Nanobody edits against a Ceratobasidiaceae OGFr domain protein

Target, an opioid growth factor receptor (OGFr) conserved domain-containing protein: MLAHPLTEYEIEEITSSPTILLRVRRAYELMLDFYGMELLDTESGLIGRKEDGWEERYHNLTYSSHNNLRITRILKCLSILSYPHYAAPFVLHVLNEQSEHGLLKAPAIQNSLDKWWANCNRNDQERETVQDVISRIRDKSNKWVFTQTMYEQMIHSRETQGALVIPE

Starting nanobody, numbered sequentially: QVQLVESGGGLVQAGGSLRLSCAASGSIFVIYEMGWYRQAPGKQRELVAAINSDGDLTYADSVKGRFTISRDNAKNTVYLQMNSLKPGDTAVYYCNLKQRRPTDITSYWGQGTQVTVSS

Predicted complex (target, then binder):
Amino acid sequence: MLAHPLTEYEIEEITSSPTILLRVRRAYELMLDFYGMELLDTESGLIGRKEDGWEERYHNLTYSSHNNLRITRILKCLSILSYPHYAAPFVLHVLNEQSEHGLLKAPAIQNSLDKWWANCNRNDQERETVQDVISRIRDKSNKWVFTQTMYEQMIHSRETQGALVIPE
Amino acid sequence: QVQLVESGGGLVQAGGSLRLSCAASGSIFVIYEMGWYRQAPGKQRELVAAINSDGDLTYADSVKGRFTISRDNAKNTVYLQMNSLKPGDTAVYYCNLKQRRPTDITSYWGQGTQVTVSS
């Protein structure tokens, strides 16, 4: 991924090149695989566990602090380029794993997600909606569980309702 | 949350043909595989044919060359063209959909459609 902020000219060159955009998506897919995840649907950005070996990869993500900056930079890059719709599915997948499955809950991951990853999304409505999910999960007095079904429904709501919507 | 509706079953003479259809609806995100299974009285349910997301086809040996599976991705519908039917093909045919979900793979089954092949 890129080491510094892209200029407007560089963004225009990249977004007008199908070959370069495919390489950006490929890099994202490799990052996901390294961390035990997989891009299940390229159109919606839906994320899931990779079929095999995800548990060990999650362990590595949990205990290696340098991953947090790399993830933040990749999410920012996707949001600027032709993949702005990929940021929310990544954050929501991790929130689903934390809330429903008790995974990826290390304090460093929670802090990076809440402070950095969730704020990479340039879509204000989506960013605010994801912040609402975070608030509900982090509220210790709340017994609300952010389930796999809710995650799937939120991603689907972009198609059916034109926005990222938390299901009742 | 996913509904599978089979159609096209019925009674047919040996040597005849039938075309089964299965339409999937509901909360469908990522289809991992769709296919057909069958179960005759007193026997275990067995795979007949399947098509995965890459378009790879799988057929039971007993139906190769006679049955053809195909799908319409726009309609989330899978078809089974059954030619040269034999009395041994008599069974309830079940549609199966495997959906790849973020933390698991979930199987959904239809209610089944009877295929009866008379001598």

All structures and effects on binding reported here come from computation, not experiment.

Step 1. The R100W, D104Y variant was predicted to perform far worse than the template (the best design so far, here the starting nanobody). In the binder's CDR3, R100 had formed salt bridges with target E38 and E51, and D104 had hydrogen-bonded to target Q148. With two bulky aromatics there, no reliable pose emerged, and neither edit could be blamed alone.

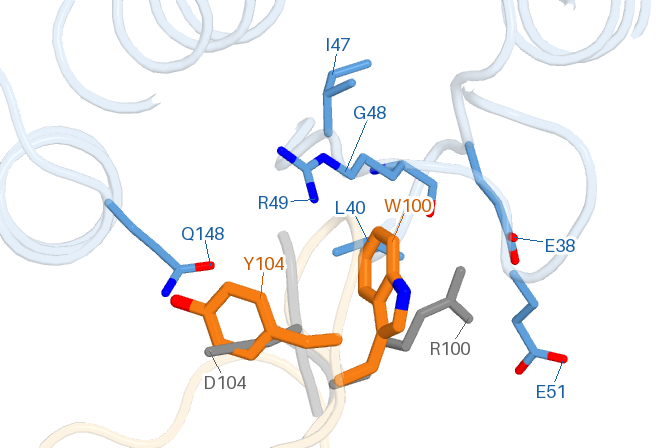
R100W and D104Y on the template's pose near target E38, E51 and Q148, with old side chains gray, new ones orange and target residues blue. Throughout, dashed lines are the polar contacts of just the one model drawn; the text follows the consensus of the predictions, so the two can differ.

Step 2. F29L, R100D, T103R: a much worse predicted binder, with no dependable placement. F29, in CDR1, had rested against target L46, E152 and H156, while T103, in CDR3, had hydrogen-bonded to target R49, H101 and Q148. The edits plausibly brought like charges together, D100 near the target's glutamates and R103 near its R49.

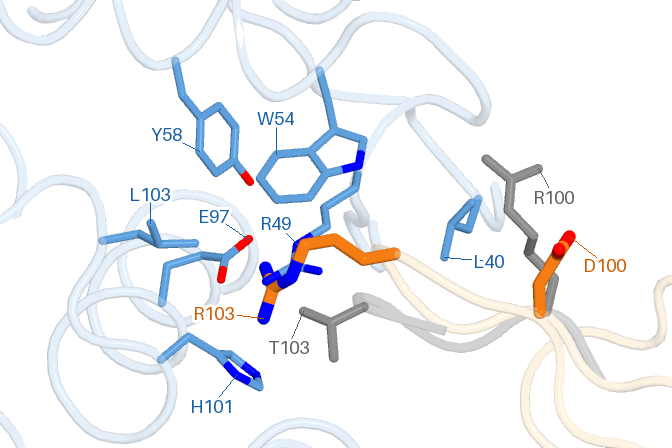
T103R and R100D on the template's pose, with target L40, R49, E97 and H101.

Step 3. The computed outcome of R100S was a large loss of binding. Besides its salt bridges, the arginine had lain against target L40 and hydrogen-bonded to the backbone of target R49. Serine has neither the reach nor the charge for that role. This edit alone left the pose uncertain, suggesting that R100 was an anchor.

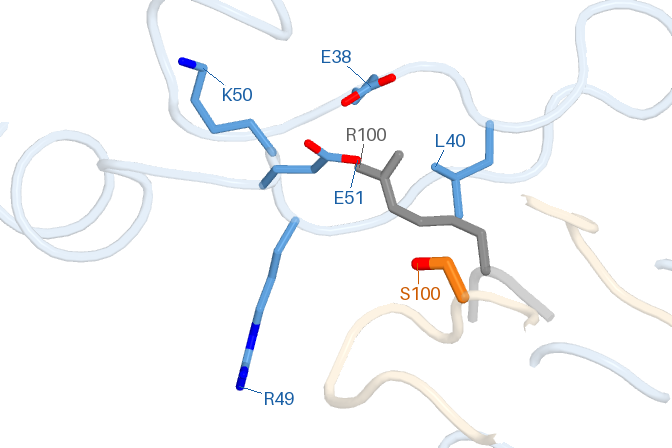
R100S on the template's pose, with target E38, L40, R49 and E51.

Step 4. The R101G, T103Y form was expected to grip the target far less tightly. Binder R101, in CDR3, had engaged a target helix through a salt bridge to E152, a hydrogen bond to T149 and packing on Q148. Glycine removed that side chain, and tyrosine may have crowded the space T103 had occupied. No convincing complex was found.

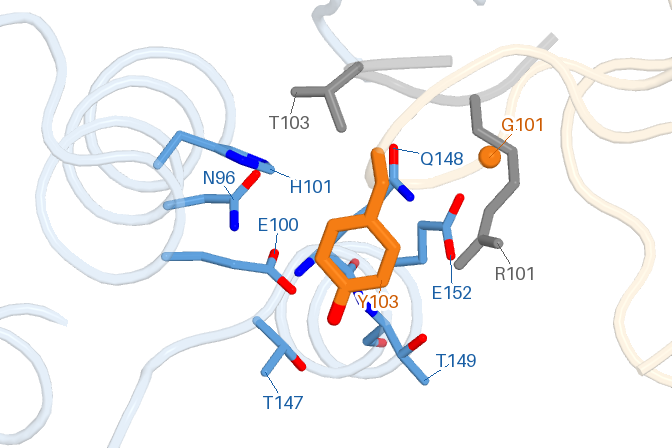
T103Y and R101G on the template's pose, with target H101, Q148, T149 and E152.

Step 5. For F29W, P102D and T103P, the predicted verdict was a heavy loss. P102, in CDR3, had nestled among target L46, Q148, Y151 and E152, forming a backbone-to-backbone hydrogen bond with R49. Aspartate put a charge into that snug site, proline at 103 removed a hydroxyl and a backbone NH, and tryptophan enlarged position 29. Any of these could have left the pose unresolved.

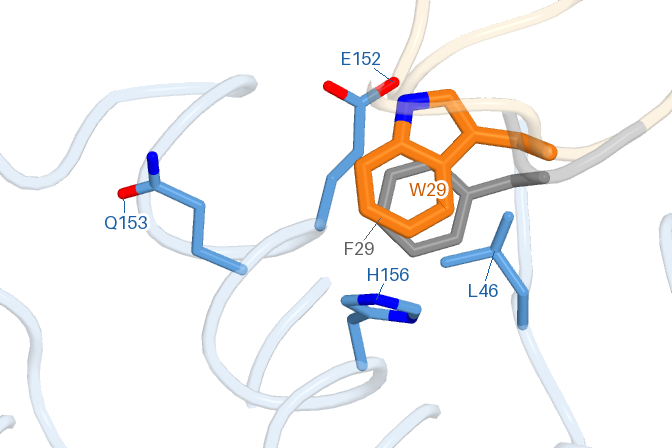
F29W on the template's pose, with target L46, E152, Q153 and H156.

Step 6. The D104N variant was modelled to perform better than the template and replaced it. Asparagine hydrogen-bonded to target Q148 just as aspartate had, so the contacts did not explain the gain. Shedding a negative charge may have suited a site rich in glutamates.

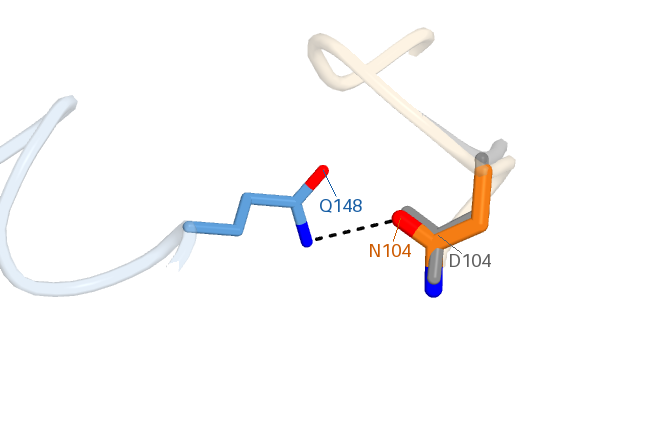
D104N beside target Q148.

Step 7. R100S, R101S: a far weaker binder in the prediction, lacking any trustworthy pose. The two serines gave up the binder's salt bridges to target E38, E51 and E152. Since R100S alone had already been very costly, this said little about R101.

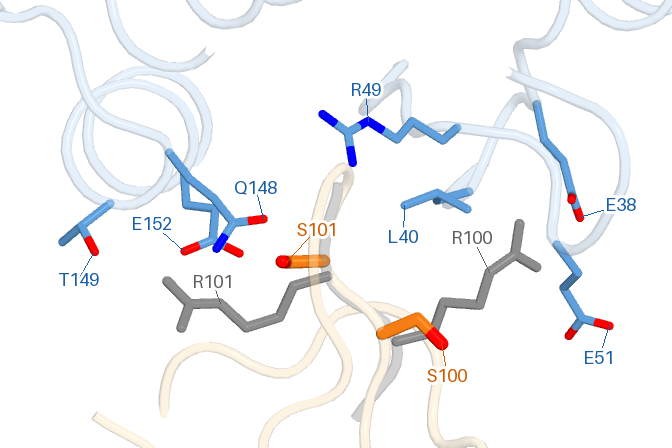
R100S and R101S on the template's pose, with target E38, E51 and E152.

Step 8. The expected outcome of F29V with P102W was a steep fall in binding. In this template, F29 touched target S44 and L46, and P102 sat against target Q148, Y151 and E152. Valine offered less surface, while tryptophan was probably too large for the proline's place. The variant had no clear pose in which to check either idea.

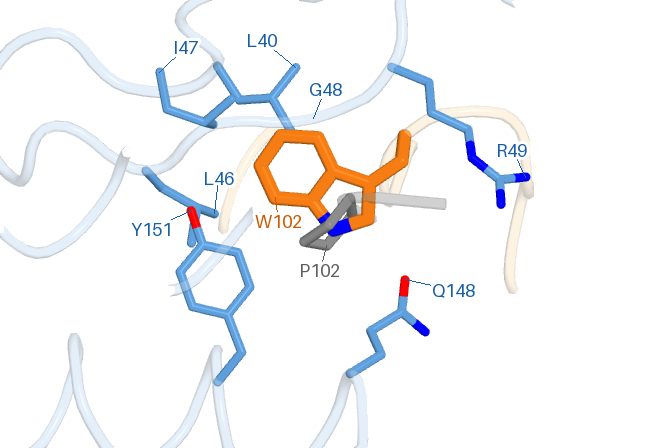
P102W on the template's pose, with target L46, R49, Q148 and Y151.

Step 9. The S27I form was predicted to hold the target much less tightly. S27, in CDR1, had only grazed target H156, yet with isoleucine the binder could not be placed reliably. So faint a contact did not account for so large an effect.

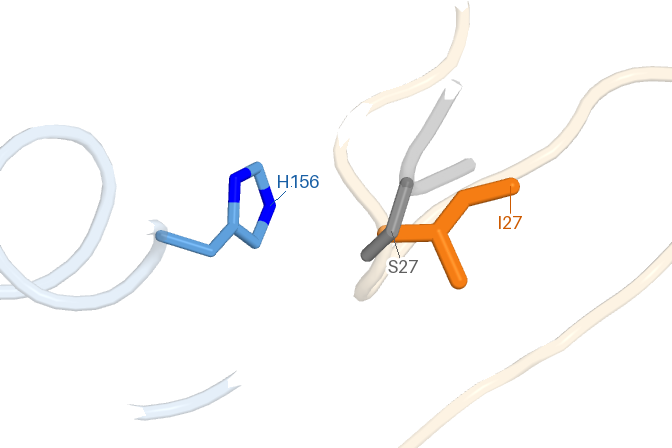
S27I with target H156.

Step 10. F29Y, V30L and R100N drew a computed verdict of a large loss. V30, in CDR1, had made a hydrophobic contact with target L40. Both CDR1 edits added bulk, and asparagine could not reproduce the salt bridges of R100. The missing arginine may have been enough to explain the lack of a firm pose.

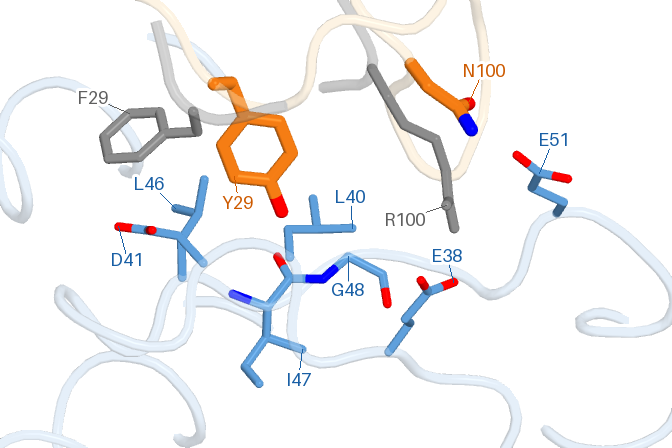
F29Y and R100N on the template's pose, with target E38, L40, L46 and E51.

Step 11. The Y32K, L57I, N104S variant was predicted to outperform the template, and all three edits were carried forward. Y32, in CDR1, had brushed target E51, but the lysine made no lasting contact, nor did either residue at CDR2 position 57. S104 lost the hydrogen bond to target Q148, while the backbone of binder G26 gained one to target H156. That bond or the added positive charge may have helped, but no single edit could be credited.

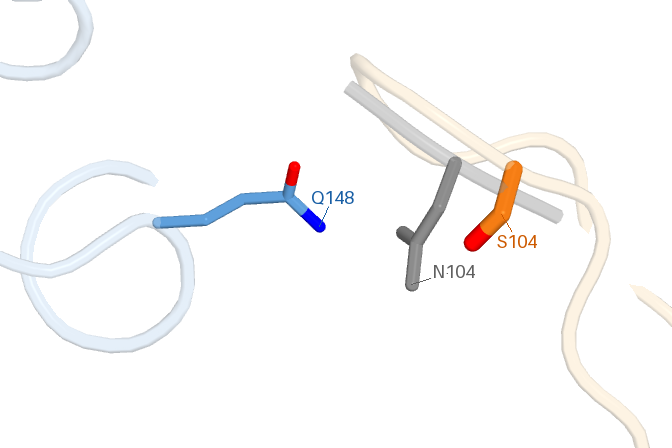
N104S beside target Q148.

Step 12. S27I, S104N: a better predicted binder, and the next template. Where serine had contacted only target H156, I27 packed against both Q153 and H156, and N104 restored the hydrogen bond to target Q148. Binder G26 lost its bond, but K32 formed a salt bridge with target E51, and R100 and P102 added packing on target E51 and L46, respectively. This design differed from the step 9 variant only by Y32K and L57I, so the value of I27 apparently depended on one or both.

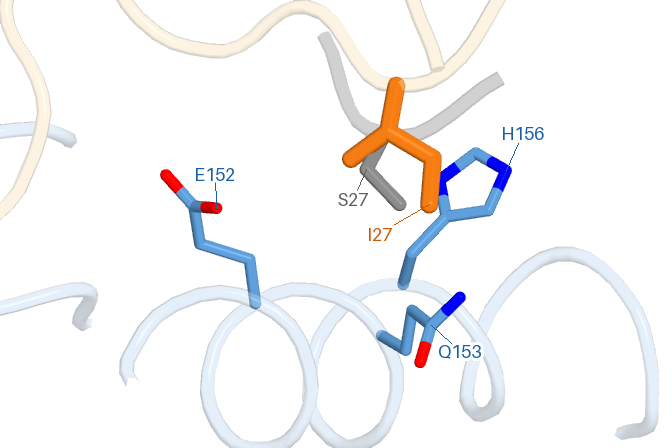
S27I with target E152, Q153 and H156.

Step 13. The modelled outcome of I27Y, R100Y and P102Y was a severe loss of binding. The tyrosines replaced the binder's aliphatic contact with target Q153 and H156, its charged partner for target E38 and E51, and its compact proline. No credible pose remained, as with every other replacement of R100.

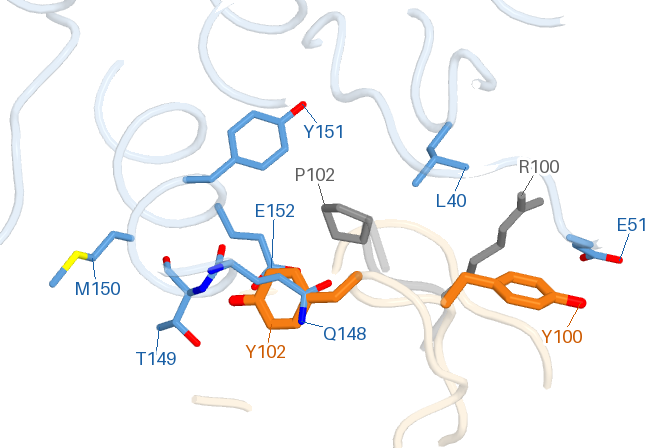
P102Y and R100Y on the template's pose, with target L40, E51, Y151 and E152.

Step 14. The V30P, P102L, T103S form was expected to bind far less tightly, and its placement was uncertain. Proline could have distorted CDR1 where V30 met target L40, and leucine freed the CDR3 backbone where P102 bonded to target R49. Serine kept a hydroxyl for target Q148 but lacked the methyl that may have helped T103 pack on target R49 and H101. These effects could not be separated.

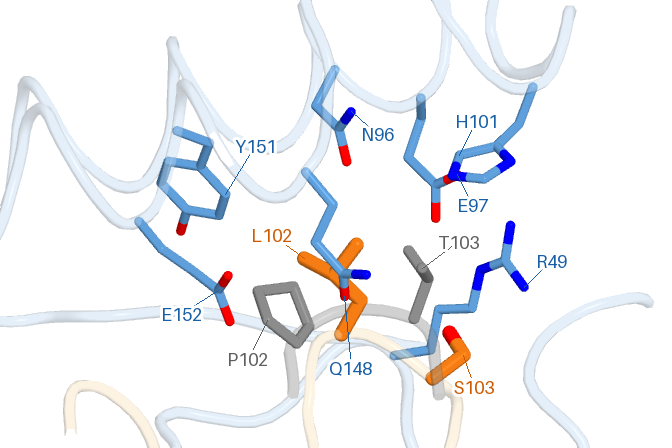
P102L and T103S on the template's pose, with target R49, H101, Q148 and Y151.

Step 15. For I27S, the predicted verdict was a large loss. The binder still had a pose, but serine scarcely reached target H156 and no longer met Q153. This isolated the contribution of I27 in this template, probably the extra helix surface covered by its branched side chain.

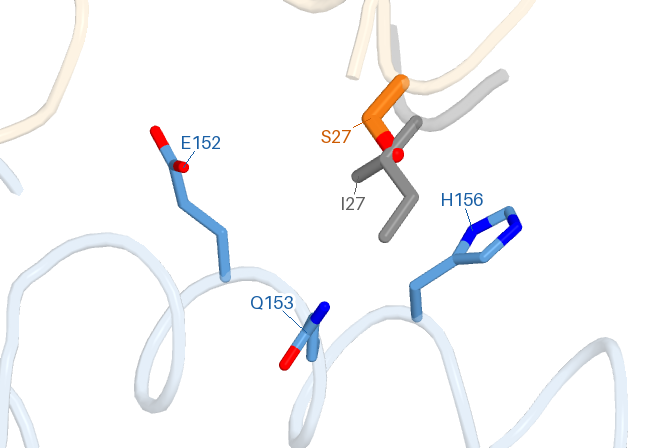
I27S with target E152, Q153 and H156.

Step 16. The R101F variant was computed to perform far worse than the template, with no settled pose. Phenylalanine kept bulk but could form neither the salt bridge to target E152 nor the hydrogen bond to target T149. Size alone appeared insufficient here.

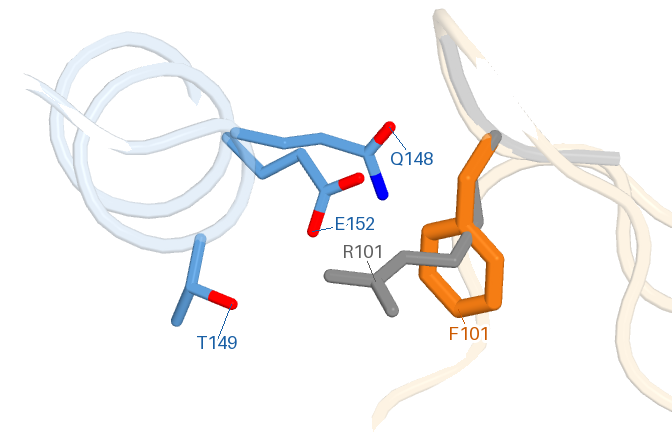
R101F with target Q148, T149 and E152.

The best design came from step 12 and carried S27I, Y32K, L57I and D104N. It had a confidently modelled interface and was predicted to bind far better than the starting nanobody.

Final sequence: QVQLVESGGGLVQAGGSLRLSCAASGIIFVIKEMGWYRQAPGKQRELVAAINSDGDITYADSVKGRFTISRDNAKNTVYLQMNSLKPGDTAVYYCNLKQRRPTNITSYWGQGTQVTVSS

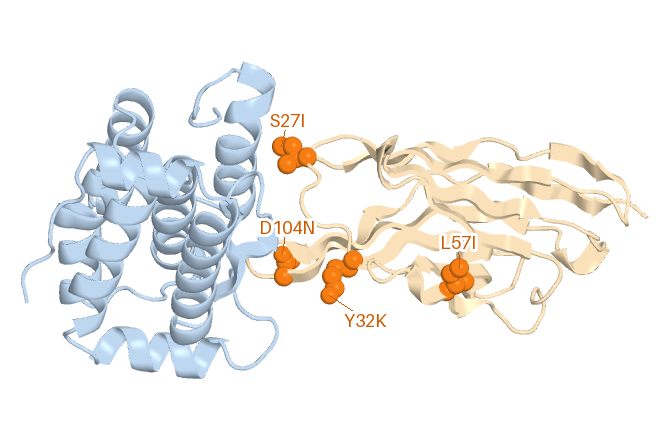
The final complex, with the target pale blue, the binder pale orange and side chains that differ from the start as orange spheres.

Against this target, the predictions favored long, positively charged side chains in CDR3: R100 for target E38 and E51, and R101 for target E152. Replacing either alone was very costly. Beside them, compact P102 and T103 fitted against target R49 and Q148. Position 104 did better with neutral asparagine than with aspartate.

In CDR1, the predictions favored F29 across target L46, I155 and H156, and V30 on target L40. Isoleucine at 27 helped by target Q153 and H156, but only in a binder that also had K32, a partner for target E51, and I57, which made no steady contact. The models argued against removing the arginines or adding negative charge to CDR3. Every variant altering positions 29, 30, 102 or 103 also fared badly, though none of these was changed on its own.